The target is Mini-ribonuclease 3 from Kosmotoga olearia: MSDFENFFRTDIVPEELSIDSLSFVGDAVYSLYFRIKTLRSAKRRTGYQHNLTLLYVEAKGQRKALEVIEKFLSEEERIIVRRGYNSRGARKRGDDENYKCATALEALVGYLFLKGRYRRLEELLEKVENDVSSWKKCAERDSKT

The starting design is a 79-residue helical minibinder: SEEEELADMLEDWQDIEAGVLDMIGRFEFMYGETFKRYEEEGTEALARDLRMIAGGIAFSSALLQKVRAKLAAIRAAMQ

Predicted starting complex, target first:
Amino acid sequence: MSDFENFFRTDIVPEELSIDSLSFVGDAVYSLYFRIKTLRSAKRRTGYQHNLTLLYVEAKGQRKALEVIEKFLSEEERIIVRRGYNSRGARKRGDDENYKCATALEALVGYLFLKGRYRRLEELLEKVENDVSSWKKCAERDSKT
Amino acid sequence: SEEEELADMLEDWQDIEAGVLDMIGRFEFMYGETFKRYEEEGTEALARDLRMIAGGIAFSSALLQKVRAKLAAIRAAMQ
Repeated sequence: MSDFENFFRTDIVPEELSIDSLSFVGDAVYSLYFRIKTLRSAKRRTGYQHNLTLLYVEAKGQRKALEVIEKFLSEEERIIVRRGYNSRGARKRGDDENYKCATALEALVGYLFLKGRYRRLEELLEKVENDVSSWKKCAERDSKT
Repeated sequence: SEEEELADMLEDWQDIEAGVLDMIGRFEFMYGETFKRYEEEGTEALARDLRMIAGGIAFSSALLQKVRAKLAAIRAAMQ
């Protein structure tokens, strides 16, 4: 599959796809990725994994995910992120920074997936996943054990 | 308990199935919108987009089959 996509010239048709369409697809792809990844952590456990998945997929977690990967993005990828951040869909949901960042991340994820850049997408999402300990500690502090 | 673990697994895999179905639906919606533009503009770039989206649908459909096989196995174990 990914080798097949490398065979095609990847001209810049994604500009003809709206940011809202890219974010629409990217939301589903991102959510599915982390639902599957948290299953592998479920060695016989617990409602904790469901809470961890929600932490990744809600807007605040997606903002943190964008912050983790932002320094690794190419110029092409940064353009998509900027377009998602400034999109009309973000304004429709209010002017919340978490929502703007979430839309930006989702647009990037949708873009890379539709371009067939699955290895690149996995590389970025693995960086998010590898930062998981700091997210767990943050969630535990909020609940006050 | 083993019954609680099977029920948790069922719920988890049902969430996965719902996610895959949602992804397929979004690809199908995007295909429809891109096809409307292709009918109007007829560019090779839009034709390429349609093929890439169709590939995403095919990939997601194959994944759905695997997810449903897993669900069937879990349900059989609960009986």

The site on the target is mostly helical. Val25, Ala28, Val29, Leu32, Ile36, Phe113 and Leu114 offer a hydrophobic surface, extended by the loop residues Leu17 and Leu39. Its charged residues are Glu16, Asp27, Arg35, Arg40 and Lys115. All structures and binding outcomes here are computed predictions, not measurements.

## Round 1: R37Y, A45W, L63V

With R37Y in the binder's first helix and A45W and L63V in its second, predicted binding is essentially unchanged. Neither the starting design nor this variant can be placed reliably on the target, so there are no contacts to compare. The starting design stays.

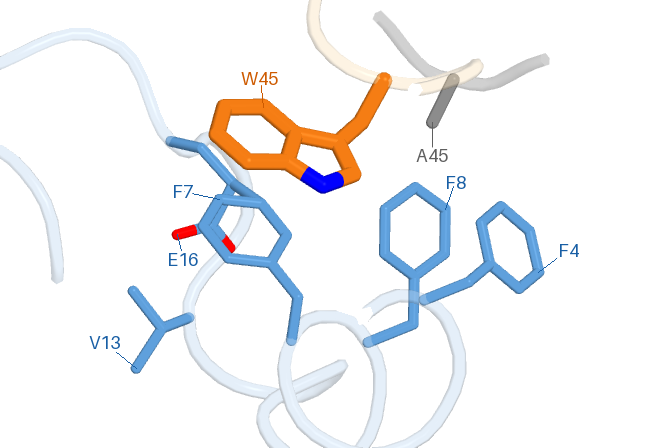
A45W, with the old side chain in gray, the new one in orange, and target residues including Phe7, Phe8 and Glu16 in blue. These views use one predicted model apiece and draw its polar contacts as dashes; only those that persist from model to model count as bonds in the text.

## Round 2: D49S

D49S, in the second helix, greatly improves predicted binding. The binder now takes a defined position, with its Ser49 against target Leu17. A plausible reason is that a small, neutral side chain suits this spot better than a carboxylate, which would lie by a leucine and near the target's acidic Glu16. D49S is carried forward.

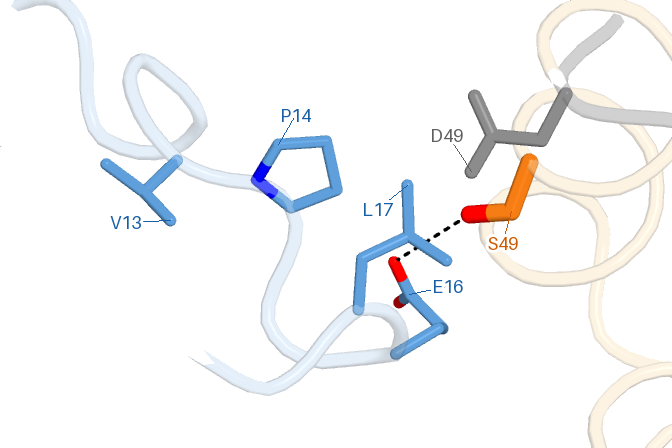
D49S with target Val13, Pro14, Glu16 and Leu17.

## Round 3: I16Y

The first-helix mutation I16Y is predicted to be severely damaging. Binder Ile16 nestles against target Arg35, Ile36 and Leu39, whereas the tyrosine variant has no dependable placement. The aromatic ring is probably too large for the space. Ile16 stays.

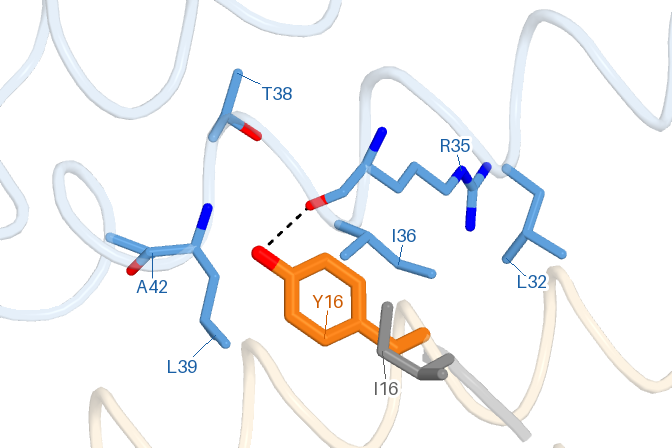
I16Y with target residues including Leu32, Arg35, Ile36 and Leu39.

## Round 4: M23L

The M23L variant is expected to be a weaker binder. Met23, in the binder's first helix, touches target Ala28, Val29 and Leu32; leucine trades Leu32 for Phe113. Binder Met30 also loses target Ser21 and Leu114, and new salt bridges near the binder's N-terminus apparently do not compensate. Since both side chains are hydrophobic, shape is the likely issue. The mutation is dropped.

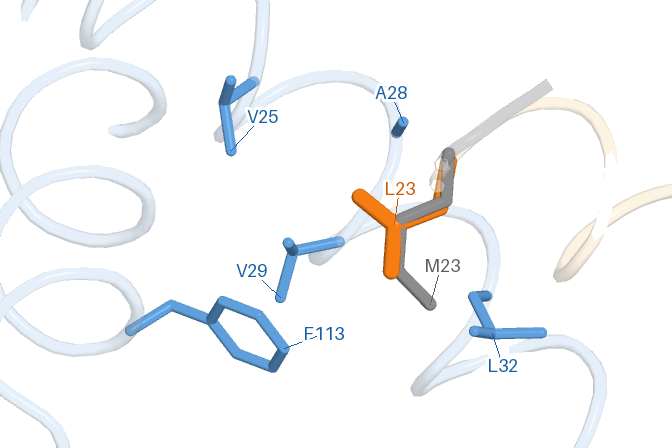
M23L with target Val25, Ala28, Val29, Leu32 and Phe113.

## Round 5: V20T

Predicted binding is improved by V20T, in the first helix. Binder Val20 rests on target Leu32, while threonine, similar in size but more polar, only grazes it. A hydrogen bond from the backbone of binder Asp15 to target Arg35 also disappears. These contacts do not explain the gain. V20T joins D49S in the best design so far.

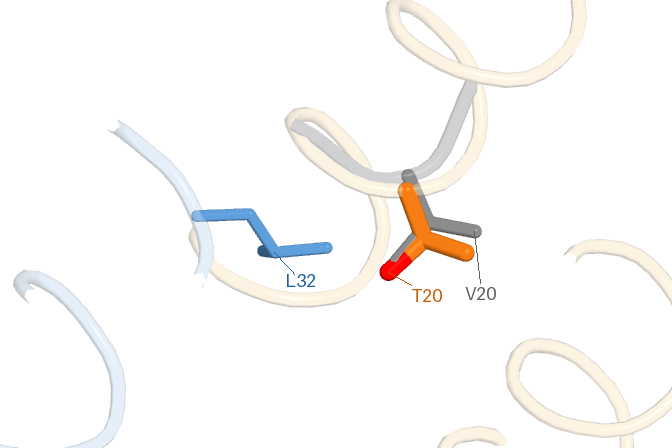
V20T with target Leu32.

## Round 6: E5Q, T20D, M30V

Together, the first-helix mutations E5Q, T20D and M30V sharply reduce predicted binding. Beforehand, binder Glu5 forms a salt bridge with target Lys43, and binder Met30 touches target Leu17, Ser21, Val25 and Leu114. Afterward, the binder has no reliable position. Removing the Glu5 charge, putting an aspartate near target Leu32 or shortening residue 30 could each contribute. None is kept.

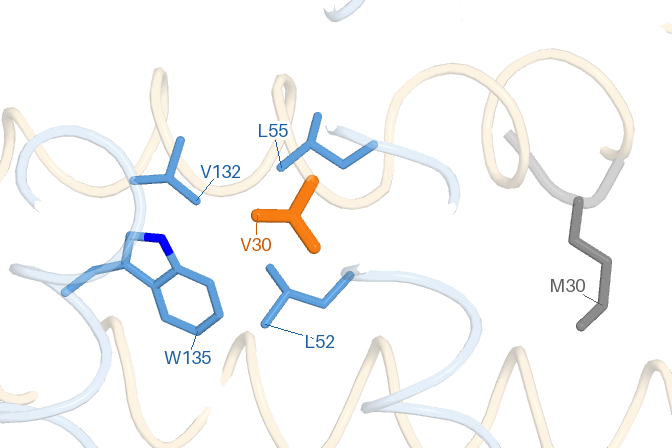
M30V, with the old binder laid onto the new pose, and target Leu52, Leu55, Val132 and Trp135.

## Round 7: M30L

M30L is predicted to be tolerated. Leucine keeps methionine's contacts with target Leu17 and Ser21 but gives up Val25 and Leu114, while binder Asp8 gains a salt bridge to target Arg44. A hydrophobic residue of similar volume seems adequate here. With no clear gain, Met30 stays.

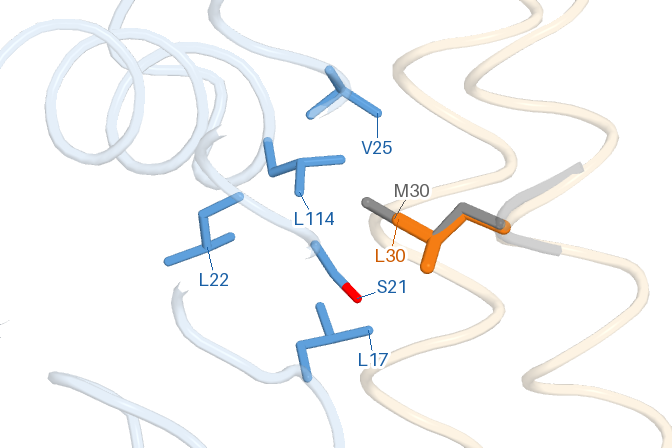
M30L with target Leu17, Ser21, Leu22, Val25 and Leu114.

## Round 8: D8I, M23V, F27I

Combining D8I, M23V and F27I in the first helix is expected to give a stronger binder. Where binder Asp8 only brushes target Arg44, Ile8 lies against target Arg40 and Ser41. Binder Val23 keeps target Ala28, Val29 and Leu32 and adds Phe113. Binder Ile27 retains target Val25, Phe113 and Leu114 but lacks phenylalanine's contact with Val29.

Compact branched side chains may fit this surface more closely, although the gain cannot be assigned to any one mutation. All three enter the best design so far.

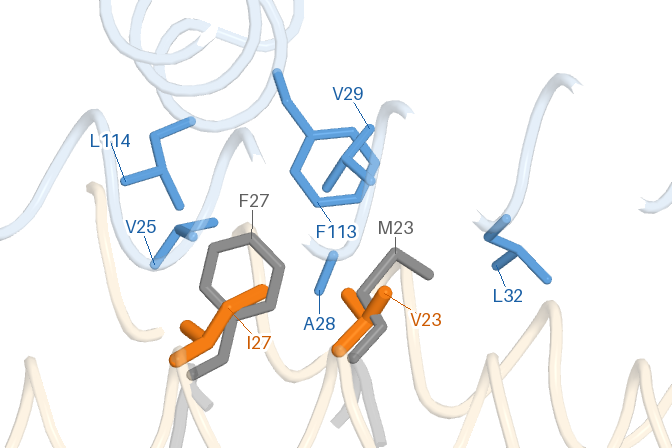
M23V and F27I with target Val25, Ala28, Val29, Leu32, Phe113 and Leu114.

## Round 9: E11S

E11S leaves predicted binding about the same. Glu11, in the binder's first helix, forms a salt bridge with target Arg40, while serine makes no lasting contact. The bridge seems dispensable, perhaps because binder Asp12 pairs with the same arginine. The mutation is not adopted.

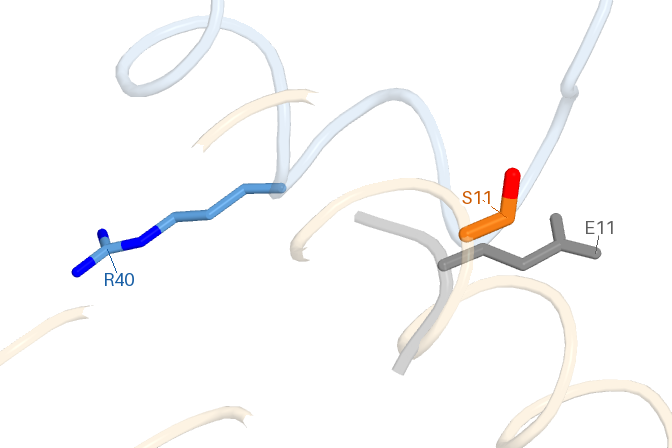
E11S with target Arg40.

## Round 10: M30L, M52D, Q65A

The combination of M30L, M52D and Q65A is predicted to be tolerated. Binder Leu30 again loses target Leu114. In the second helix, binder Met52 lies against target Leu114 and Lys115, and aspartate replaces that packing with a salt bridge to Lys115. Binder residue 65 has no persistent contact in either form. Gains and losses may offset each other, and the best design so far stands.

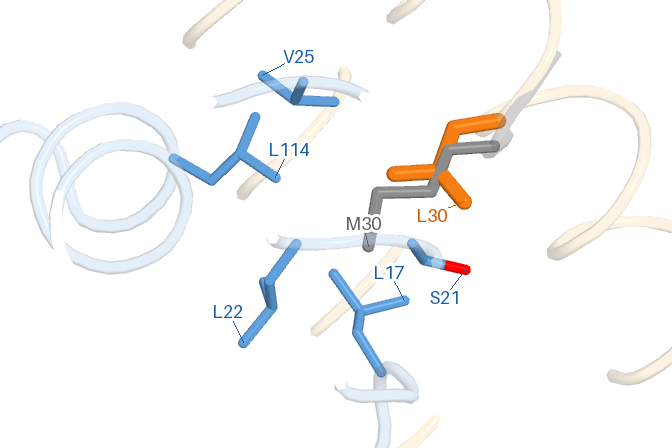
M30L with target Leu17, Ser21, Leu22, Val25 and Leu114.

## Round 11: I16V

Predicted binding is effectively unchanged by I16V. Binder Ile16 now touches target Leu32, Arg35, Ile36 and Leu39, and valine, one carbon smaller, keeps only Ile36 and Leu39. Set beside I16Y, this suggests that the position accepts a little trimming far more readily than a bulky ring. Ile16 is retained.

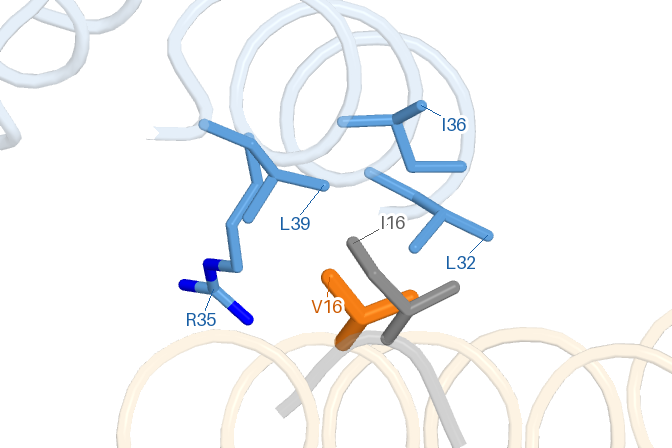
I16V with target Leu32, Arg35, Ile36 and Leu39.

## Round 12: D12H, R26V, F59M

A variant carrying D12H, R26V and F59M is expected to be a much weaker binder. In the first helix, binder Asp12 forms a salt bridge with target Arg40 and hydrogen bonds to the backbone of Arg40 and Ser41. Histidine gives these up and bonds to target Arg44 and Gln49 instead. Binder Arg26 pairs with target Asp27 and hydrogen-bonds to the Phe24 backbone; valine keeps the nearby packing but neither polar link.

In the second helix, binder Met59 preserves phenylalanine's contacts with target Phe113 and Tyr118 and adds Phe8. The lost polar links are therefore the likeliest cause, though no mutation is tested alone. All three are discarded.

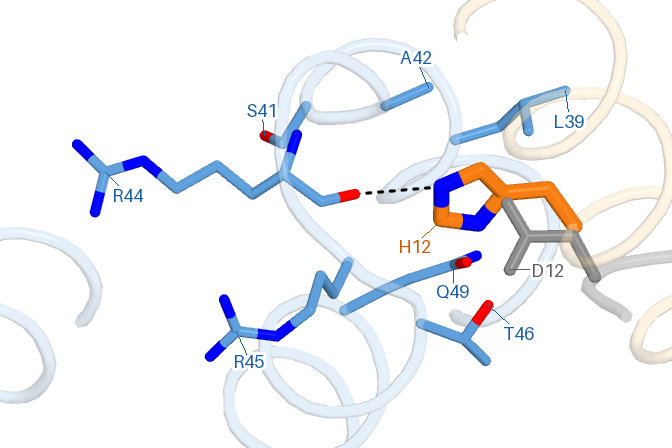
D12H with target residues including Leu39, Ser41, Arg44 and Gln49.

## Round 13: M30H

M30H is predicted to be highly damaging. Histidine gains a hydrogen bond to target Ser21 and touches Val25, but loses methionine's contacts with Leu17 and Leu114. Binder Met52 also parts from target Leu114. The tolerated leucine keeps target Leu17, so a polar ring may be a poor way to cover this hydrophobic patch. Met30 stays.

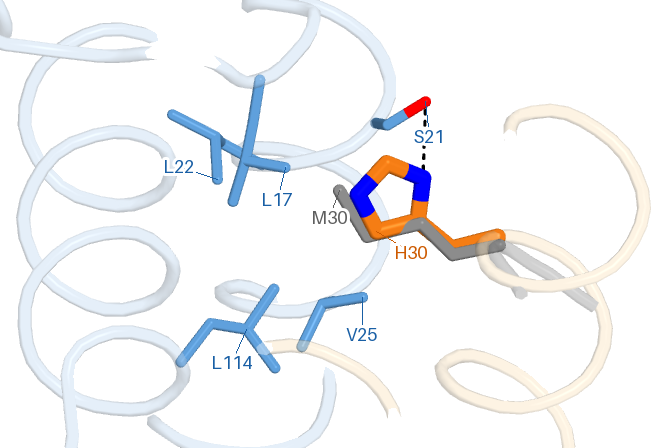
M30H with target Leu17, Ser21, Leu22, Val25 and Leu114.

## Round 14: M30L

Tried alone on the design from round 8, M30L leaves predicted binding largely unchanged. Leucine once more holds target Leu17 and Ser21 without reaching Leu114. Some first-helix packing is lost, while binder Arg37 gains a salt bridge to target Glu16. Leucine again looks like a workable substitute, but is not carried forward.

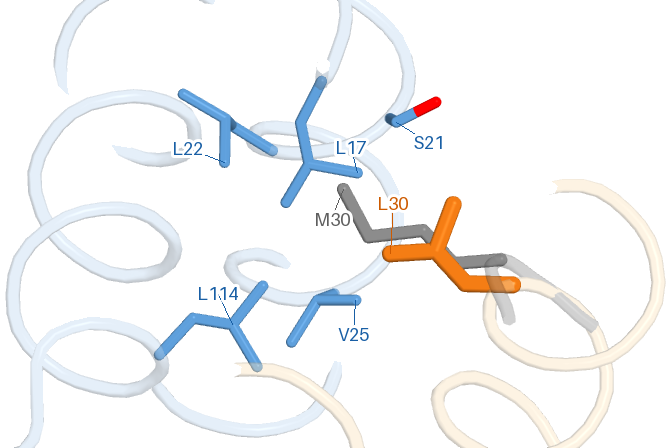
M30L with target Leu17, Ser21, Leu22, Val25 and Leu114.

## Round 15: I8L, M9L, M52D

Predicted binding is reduced when I8L, M9L and M52D are combined. Binder residue 8 shifts from target Arg40 and Ser41 to Arg45, and binder residue 9 leaves target Ser41 for a glancing contact with Leu39. Binder Asp52 again pairs with target Lys115 and loses Leu114. Since M52D is tolerated in another combination, a poorer fit early in the first helix is a plausible but unproven cause. None is kept.

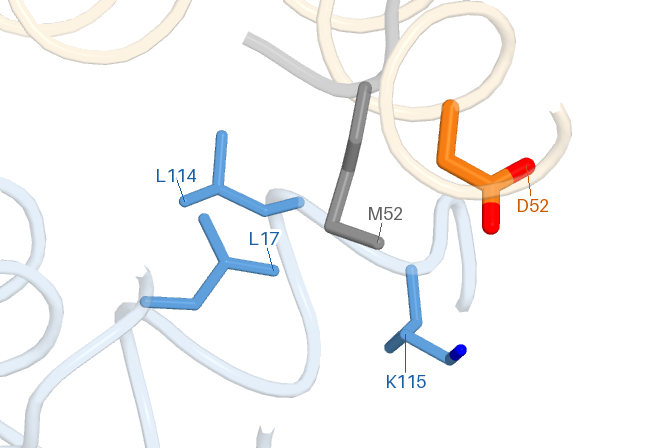
M52D with target Leu17, Leu114 and Lys115.

## The final design

The best design overall comes from round 8 and carries D8I, V20T, M23V, F27I and D49S. Its interface is modelled with confidence, and its predicted binding is greatly improved over the start.

Its sequence is: SEEEELAIMLEDWQDIEAGTLDVIGRIEFMYGETFKRYEEEGTEALARSLRMIAGGIAFSSALLQKVRAKLAAIRAAMQ

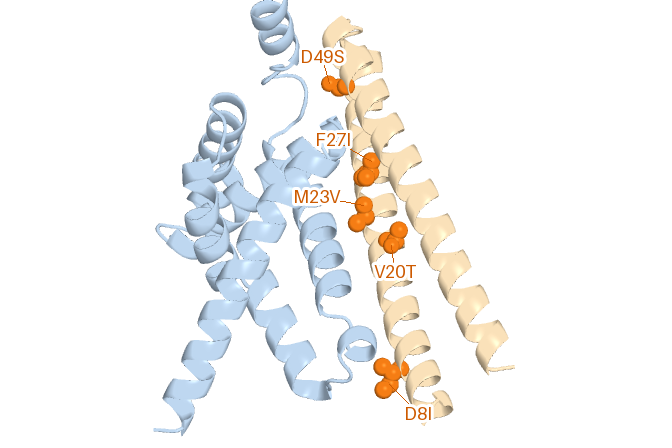
The final complex, with the target in pale blue, the binder in pale orange, and side chains that differ from the start as orange spheres.

## What this target wants

The predictions favor a stripe of aliphatic side chains along the binder's first helix. Position 16 takes isoleucine or valine against target Ile36 and Leu39, and position 30 takes methionine or leucine against target Leu17. Binder Ile8, Val23 and Ile27 are favored as a set, and threonine is preferred to valine at position 20. From the second helix, binder Phe59 adds packing against target Phe113 and Tyr118.

The predictions also favor keeping binder Asp12 and Arg26, which combine backbone hydrogen bonds with salt bridges to target Arg40 and Asp27, respectively, although their separate contributions are untested. The salt bridge from binder Glu11 appears optional.

The clearest things to avoid in the binder are tyrosine at 16, histidine at 30 and aspartate at 49, where neutral serine is predicted to do far better. Leucine at 23 carries a smaller predicted cost, suggesting that a hydrophobic side chain also needs a shape that fits.